Student: The target is TcmN, a multifunctional cyclase-dehydratase-3-O-methyl transferase from Clostridium, possibly just one domain of it: MFETYNSVFINENIDKIFRITNDLERWPEMFDEYTKVKILSQIGKRVSFEITNEQSNSWCSSRIIDEKSYVATAEREDPLFPFKYMQIVWSYKCVNGGTEMIWAQYFDTDEKANLEGDKVIQLINEHSQKNMINMKQLIESGKLS

The starting minibinder is: VNIDDFGDFEGMSMDELEEAMLALNKEIKKYKKKAASGNEEDIEILEEFEELKFEVLKVMMRNYYMFDQ

Modelled complex:
Amino acid sequence: MFETYNSVFINENIDKIFRITNDLERWPEMFDEYTKVKILSQIGKRVSFEITNEQSNSWCSSRIIDEKSYVATAEREDPLFPFKYMQIVWSYKCVNGGTEMIWAQYFDTDEKANLEGDKVIQLINEHSQKNMINMKQLIESGKLS
Amino acid sequence: VNIDDFGDFEGMSMDELEEAMLALNKEIKKYKKKAASGNEEDIEILEEFEELKFEVLKVMMRNYYMFDQ
Repeated sequence: MFETYNSVFINENIDKIFRITNDLERWPEMFDEYTKVKILSQIGKRVSFEITNEQSNSWCSSRIIDEKSYVATAEREDPLFPFKYMQIVWSYKCVNGGTEMIWAQYFDTDEKANLEGDKVIQLINEHSQKNMINMKQLIESGKLS
Repeated sequence: VNIDDFGDFEGMSMDELEEAMLALNKEIKKYKKKAASGNEEDIEILEEFEELKFEVLKVMMRNYYMFDQ
């Protein structure tokens, strides 16, 4: 099992950060590659949704959003080659008047892919840091509220 | 399989990208054995196949998998 860990400090209230970053239908404002997020169902804290990217590919995921614990967990409903599975955990904590937002991923790859975990981790870390920095800038500038 | 047979991954379907990755795995396995003797040409060919495989992975992740949140 491989894992990734990325964090960013955002100078804003944790409740605001949690609400904004988990507002799934607004993810196209936050992620450059997403063009649409459609809510399919919501049962309690579990939200099922469909993401569409700039290449017009779509996939379904589900996410448990728990504002009491400041944790959101997600997994793709249909993992595709080269992944066997991928689990995602976003967690948030108060740090000196602001918020630390933490993204962790846990995955294995299909043995047929014969991938070096470090190469996959590199790509995930680059993507995560790019998007976390963009969210920070949008929130701190007041462009995303 | 020839190095020149691998290219233009951006236009490939997910099935084509998977086929390319599996074909590259076969070539990488072959050239790891050949390069073990220290032959510089075999080492260079191995490196080229590994770079191509990383490009396939990047296209897969960007176009078809990027990035469940």

Tutor: Every structure and outcome here is a computed prediction, and none is a laboratory measurement.

Student: The first candidate has Y65G and Q69H in the binder's tail. Y65 rests on target R76, L80 and F83 and hydrogen-bonds to L80's backbone. Q69 touches target W27 and bonds through its backbone to target R63. What happens?

Tutor: Predicted binding is stronger, so this becomes the reference, the design to beat. H69 keeps those contacts, adds target F31, W90 and W103, and hydrogen-bonds to Y34. G65 makes only a backbone bond to R76, while binder M66 picks up L80. A small polar ring plausibly suits this aromatic pocket, though glycine's flexibility may also help.

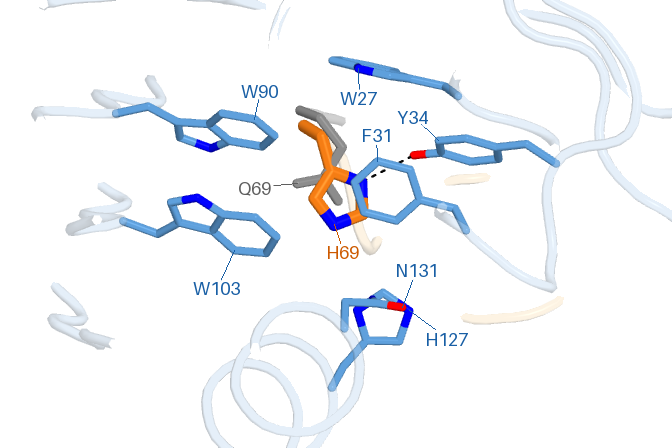
Q69H is shown near target W27, F31, Y34, W90 and W103, with the old side chain gray, the new one orange and target residues blue. The close-ups each come from a single predicted structure, whose polar contacts are dashed; the text goes by what most predictions agree on, which may be fewer bonds.

Student: What about M66L with F67Y? In the tail, M66 lies against target L80, P82 and F83. F67 meets target L123, I124 and H127, with a backbone bond to Y34.

Tutor: Predicted affinity increases, and both mutations join the reference. L66 retains L80 and F83, while Y67 retains the packing without the Y34 bond, and H69 now also packs against Y34. Several contacts disappear, so the gain is not readily explained.

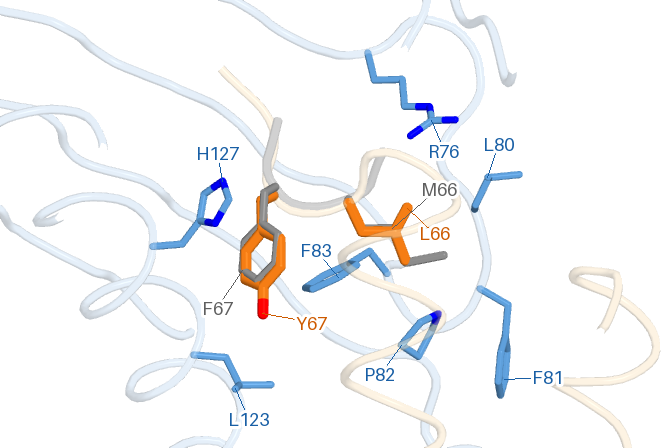
M66L and F67Y are shown with target L80, P82, F83, L123 and H127.

Student: Next are N63I and L66I. N63, in helix 2, touches target Q55 and makes backbone bonds to N53 and N57. L66 covers target L80 and F83.

Tutor: The pair is predicted to diminish binding sharply. I66 keeps the same partners, but I63 loses the N57 bond, and binder Y67 leaves L123. Isoleucine branches close to the backbone, which may distort the transition from helix to tail.

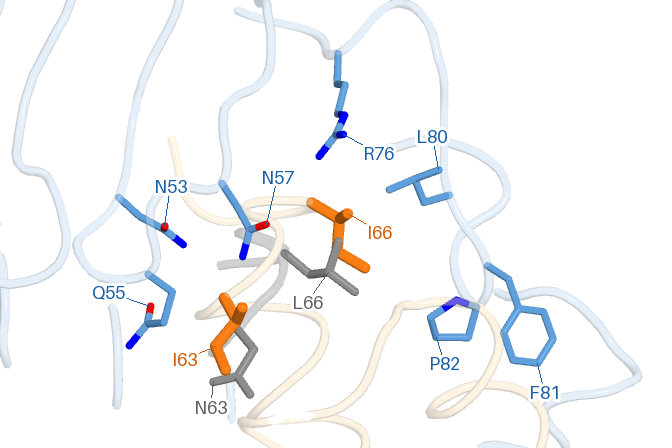
L66I and N63I are shown with target N53, Q55, N57 and L80.

Student: And M14Y with Y67F? M14, in helix 1, touches target L80, and Y67 sits against target L123, I124 and H127.

Tutor: Predicted binding is weaker, although Y14 adds packing and a hydrogen bond at target F81, and F67 keeps the same partners. The contacts don't explain it. Either the added bulk at 14 or the missing hydroxyl at 67 could matter.

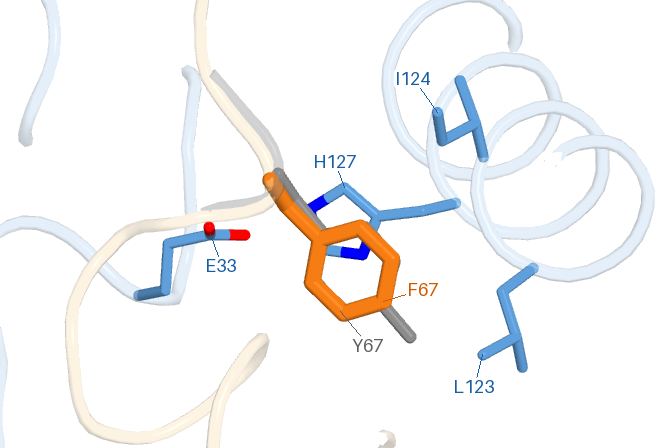
Y67F is shown beside target E33, L123, I124 and H127.

Student: How does N25S with L57M fare? N25, in helix 1, hydrogen-bonds to the backbone of target K112 and A113. L57, in helix 2, contacts target L115 and L123.

Tutor: Predicted affinity falls steeply. S25 bonds only to A113, while M57 adds V120. Serine may be too short to bridge both backbone groups, and flexible methionine may fit less snugly than leucine.

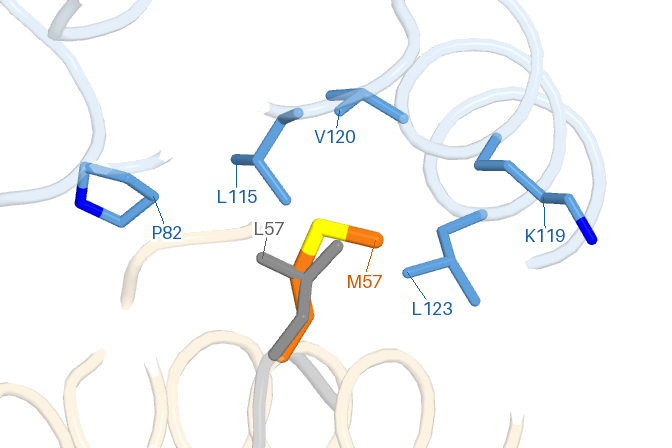
L57M is shown among target L115, V120 and L123.

Student: Consider L66E and H69Q. L66 covers target L80 and F83, while H69 occupies the aromatic pocket and bonds to target Y34.

Tutor: This candidate is predicted to be strongly deleterious. E66 finds no lasting partner. Q69 keeps W27 and the R63 bond, but trades the other pocket contacts for I51 and hydrogen bonds to W59 and S61. A charge probably suits the greasy patch poorly, and the new bonds may not replace ring packing.

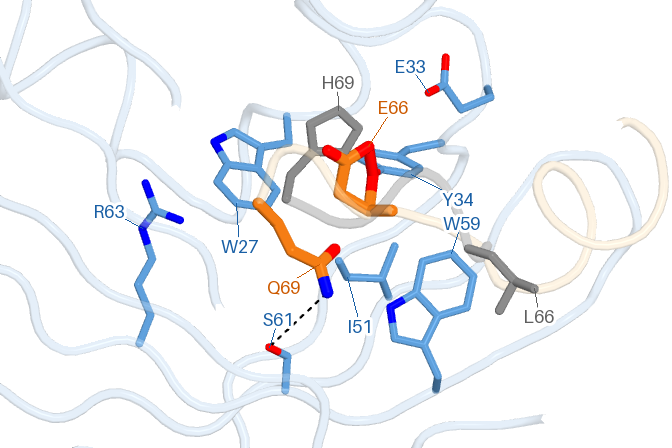
H69Q and L66E are shown with target W27, Y34, I51, W59 and S61.

Student: What of K29N and Y64F? Binder K29 has no steady target contact. Y64, ending helix 2, leans on target N57 and makes a backbone bond to R76.

Tutor: The pair is predicted to be neutral, and the reference stays. N29 just grazes target N114, and F64 preserves both interactions, suggesting that this hydroxyl is dispensable.

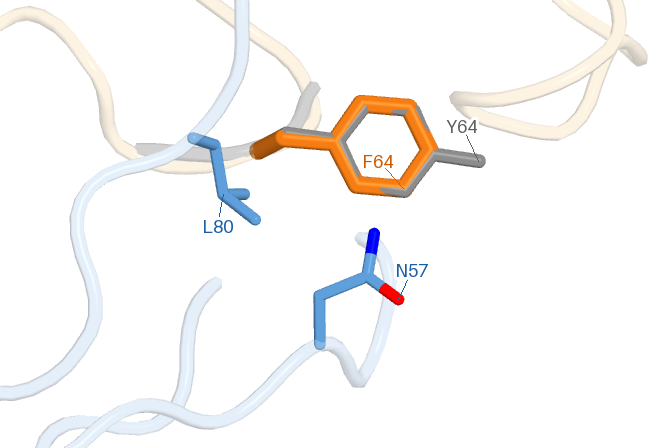
Y64F is shown beside target N57 and L80.

Student: Now E18S and N25G, both in helix 1. E18 rests against target F81, and N25 bonds to the backbone of target K112 and A113.

Tutor: Predicted binding is much weaker. S18 still touches F81, but G25 loses both bonds and only brushes N114. Glycine has no side chain to make them and may also loosen the helix, though E18S could share the cost.

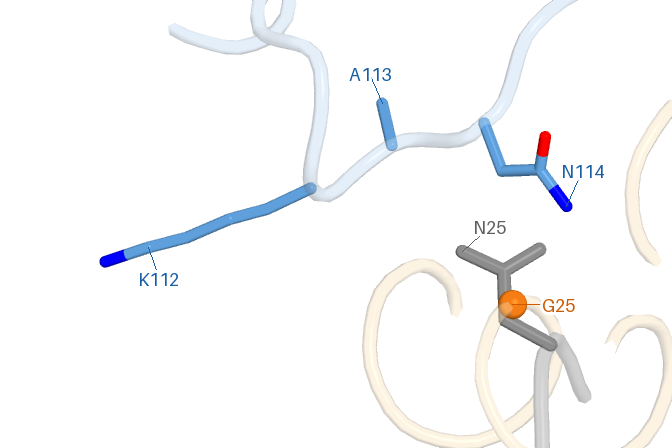
N25G is shown beside target K112, A113 and N114.

Student: What do G65Q and H69W do? G65 offers just its backbone bond to target R76, and H69 nestles among the target's aromatic rings.

Tutor: They are predicted to diminish binding greatly. Q65 adds target E33, Y34, N53 and W59. W69 keeps the Y34 hydrogen bond but leaves W27, F31, W90 and W103 for I51, W59 and S61. Tryptophan may be too large for histidine's niche, and Q65 may crowd the tail.

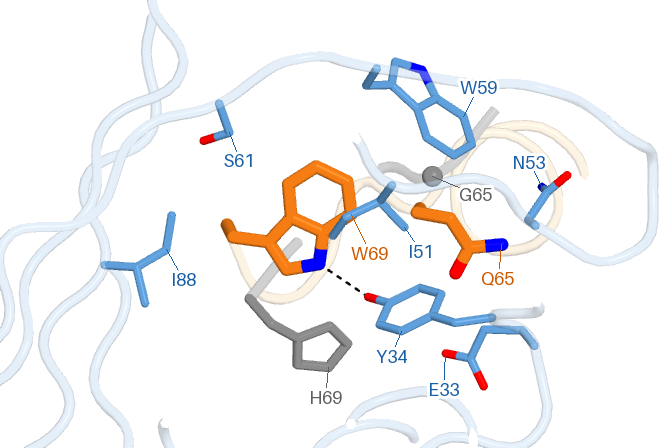
H69W and G65Q are shown with target E33, Y34, I51, N53, W59 and S61.

Student: Take M60R and Y64R in helix 2. M60 touches target F81, and Y64 lies on target N57 with its backbone bonded to R76.

Tutor: There is a large decrease in predicted affinity. R60 adds a bond to F81's backbone, and R64 swaps N57 for W59 and P79, but binder N63 loses N53 and Q55. Two positive charges near hydrophobic residues and target R76 may cost more than the new contacts return.

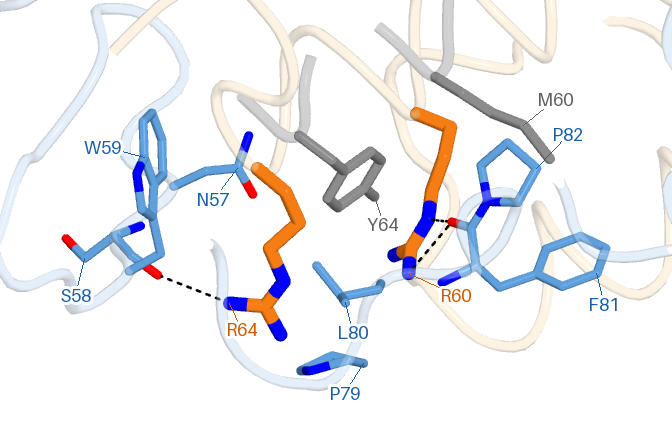
Y64R and M60R are shown with target N57, W59, P79 and F81.

Student: How about N63S and L66F? N63 meets target N53, Q55 and N57, and L66 meets target L80 and F83.

Tutor: These are predicted to be deleterious. S63 keeps both backbone bonds and hydrogen-bonds to Q55, while F66 adds R76 and M86. Binder M61 loses F83 and Y67 loses L123, so the larger ring may displace its neighbours, but that is uncertain.

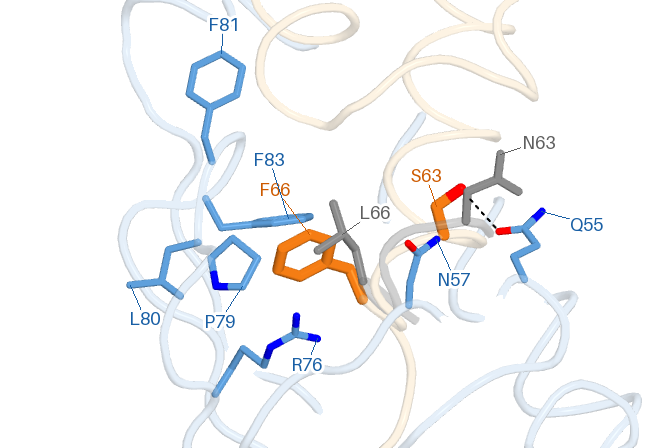
L66F and N63S are shown with target Q55, N57, R76, L80 and F83.

Student: Then M61S and N63Y, in helix 2? M61 packs against target F83, and N63 adjoins target N53, Q55 and N57.

Tutor: Predicted binding weakens a great deal. S61 gives up F83 and scarcely reaches L123, whereas Y63 keeps its partners. Binder R62 also approaches the like-charged target K130. Lost hydrophobic packing is a plausible cause, although tyrosine's bulk may contribute.

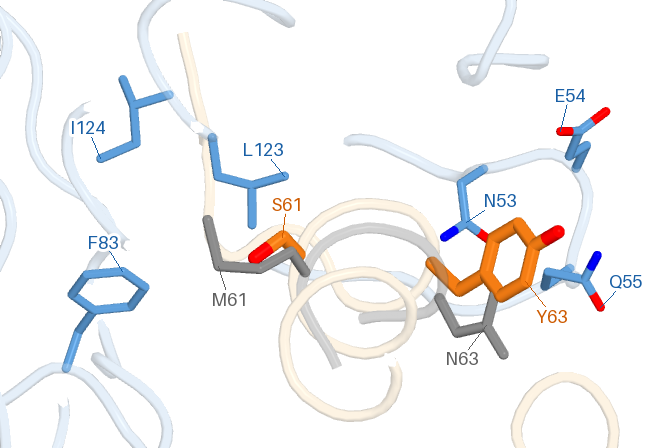
N63Y and M61S are shown with target N53, Q55, F83 and L123.

Student: What follows from L57Q and Y67L? Binder L57 contacts target L115 and L123, and Y67 contacts L123, I124 and H127.

Tutor: Predicted affinity drops heavily, and the binder has no reliable modelled placement, so new contacts can't be assigned. Making one hydrophobic contact polar while removing a ring from another might undermine the grip around L123.

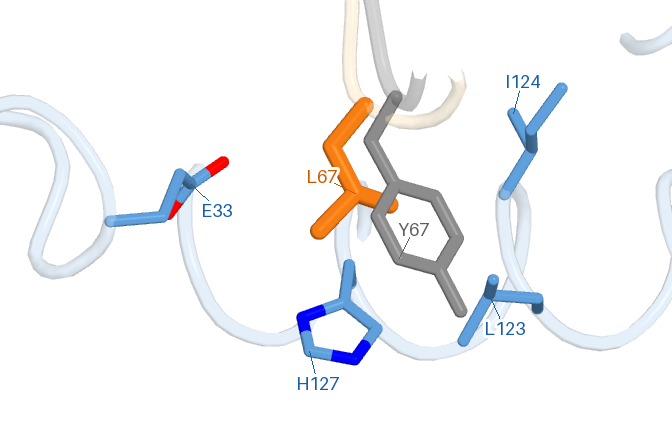
Y67L is shown with target E33, L123, I124 and H127.

Student: Next, F54V and H69E. F54, in helix 2, lies across target K119 and L123, and H69 sits in the aromatic pocket.

Tutor: The combination is predicted to diminish binding. V54 reaches only K119. E69 retains W27 and Y34 but loses F31, W90, W103 and the R63 bond. Valine seems too short, and a carboxylate is probably costly to bury among rings.

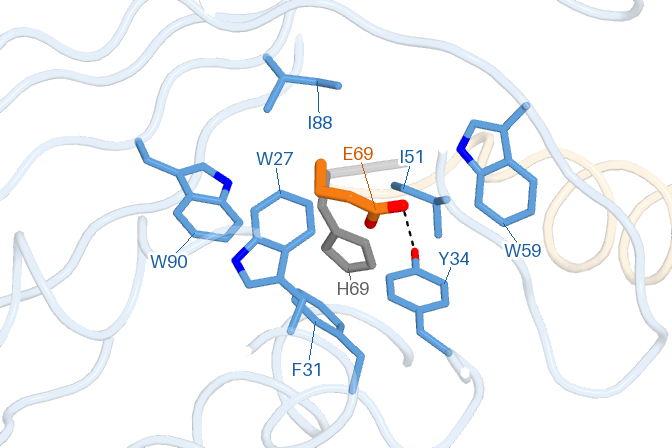
H69E is shown among target W27, F31, Y34 and W90.

Student: And K53E with F54Y in helix 2? K53 hydrogen-bonds to the backbone of target A113 and N114, while F54 touches target K119 and L123.

Tutor: Predicted binding is far weaker. Y54 keeps its partners, but E53 loses both bonds and rests on L115. Glutamate cannot donate hydrogen bonds to backbone carbonyls as lysine can, a likely reason. Binder E50 also nears target E116, which may add repulsion.

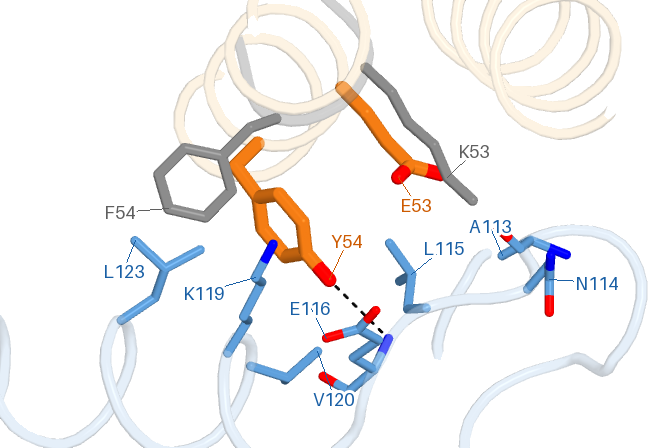
F54Y and K53E are shown with target A113, N114, L115, E116, K119 and L123.

Student: What about N25R and F54M? N25 bridges the backbone of target K112 and A113, and F54 spans target K119 and L123.

Tutor: Predicted affinity decreases. R25 bonds to K112 and touches N114 but loses A113, while M54 loses L123. Asparagine's compact amide and phenylalanine's broad ring seem to fit better than these flexible chains.

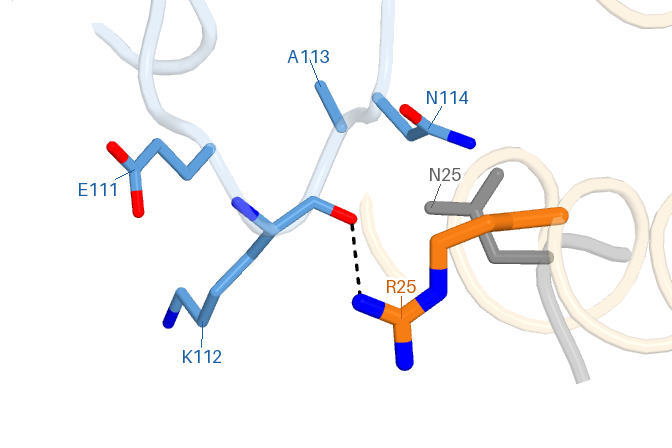
N25R is shown beside target K112, A113 and N114.

Student: Suppose K53E comes with D68L. K53 bonds to target A113 and N114, and D68, in the tail, touches target I88.

Tutor: The effect is predicted to be severely deleterious. E53 again trades its bonds for L115, and L68 only skims target I88, Q105 and H127. The repeated loss casts suspicion on K53E, though it never appears alone.

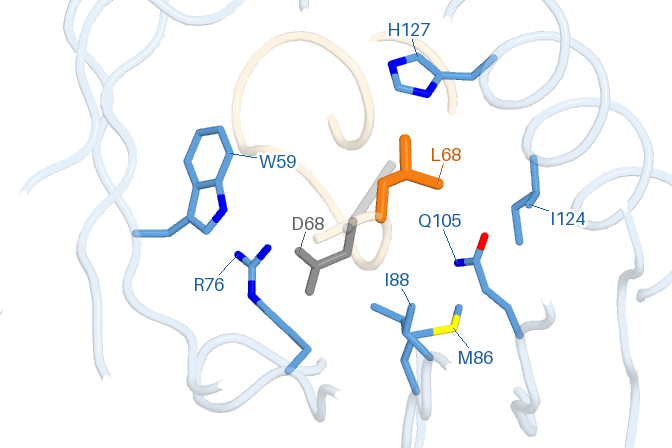
D68L is shown with target I88, Q105 and H127.

Student: How do M21W and Y67R compare? M21, in helix 1, contacts target F81, A113 and L115. Y67 lies along target L123, I124 and H127.

Tutor: They give much weaker predicted binding. W21 adds a bond to A113's backbone, but binder L22 and N25 lose K112. R67 forms a salt bridge with target E33 and bonds to H127, yet abandons L123 and I124. The polar gains apparently fail to offset the disrupted fit.

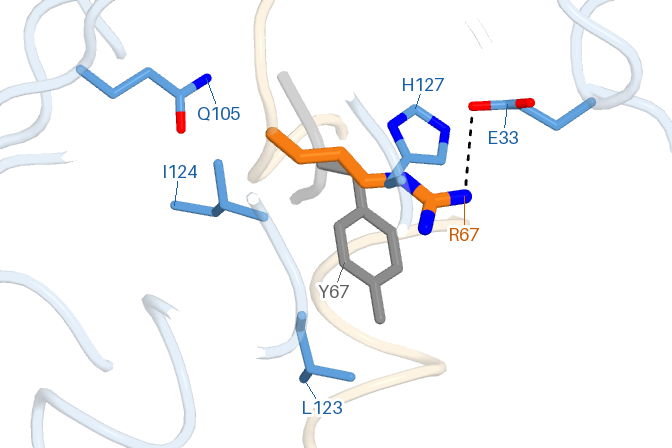
Y67R is shown with target E33, L123, I124 and H127.

Student: And K53R with Y67M? K53 holds the backbone of target A113 and N114, and Y67 covers target L123, I124 and H127.

Tutor: A large loss of affinity is predicted. R53 keeps only the N114 bond and touches L115, while M67 exchanges L123 for S128. Positive charge alone may not suffice at 53, and methionine may lack the flat surface that suits 67.

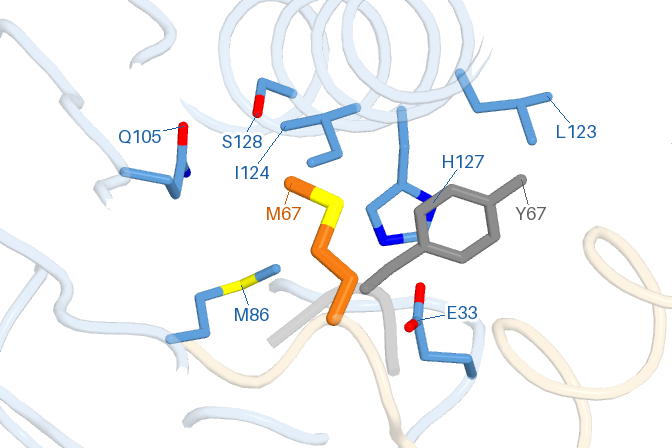
Y67M is shown with target L123, I124, H127 and S128.

Student: Which design is best overall?

Tutor: The second candidate, carrying Y65G, M66L, F67Y and Q69H. Its predicted binding is far stronger than the starting design's, and its interface is modelled with confidence: VNIDDFGDFEGMSMDELEEAMLALNKEIKKYKKKAASGNEEDIEILEEFEELKFEVLKVMMRNYGLYDH

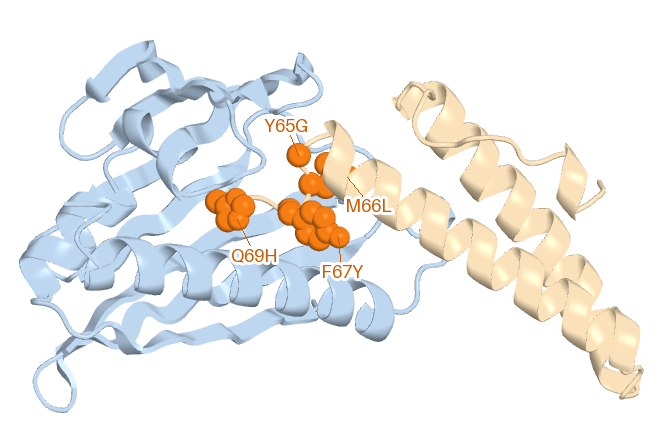
The whole final complex shows the target in pale blue, the binder in pale orange and the side chains that differ from the start as orange spheres.

Student: So what does this target want from a binder?

Tutor: Since the mutations come in pairs, individual preferences are inferences. In the tail, the predictions favor glycine at 65, leucine at 66 against target L80 and F83, tyrosine at 67 along target L123, I124 and H127, and histidine at 69 in the pocket of target W27, F31, Y34, W90 and W103.

In the helices, they favor hydrogen-bond donors of the right reach, N25 and K53, facing the target backbone from K112 to N114. Binder M21, F54, L57, M60 and M61 supply hydrophobic packing around target F81, F83, L115 and L123. Asparagine suits 63, and either tyrosine or phenylalanine appears acceptable at 64.

The predictions argue against putting charges at 60, 64, 66, 67 or 69, reversing the charge at 53, shortening 25, 54 or 61, and placing tryptophan at 21 or 69. They also discourage trading a snug fit for extra contacts elsewhere.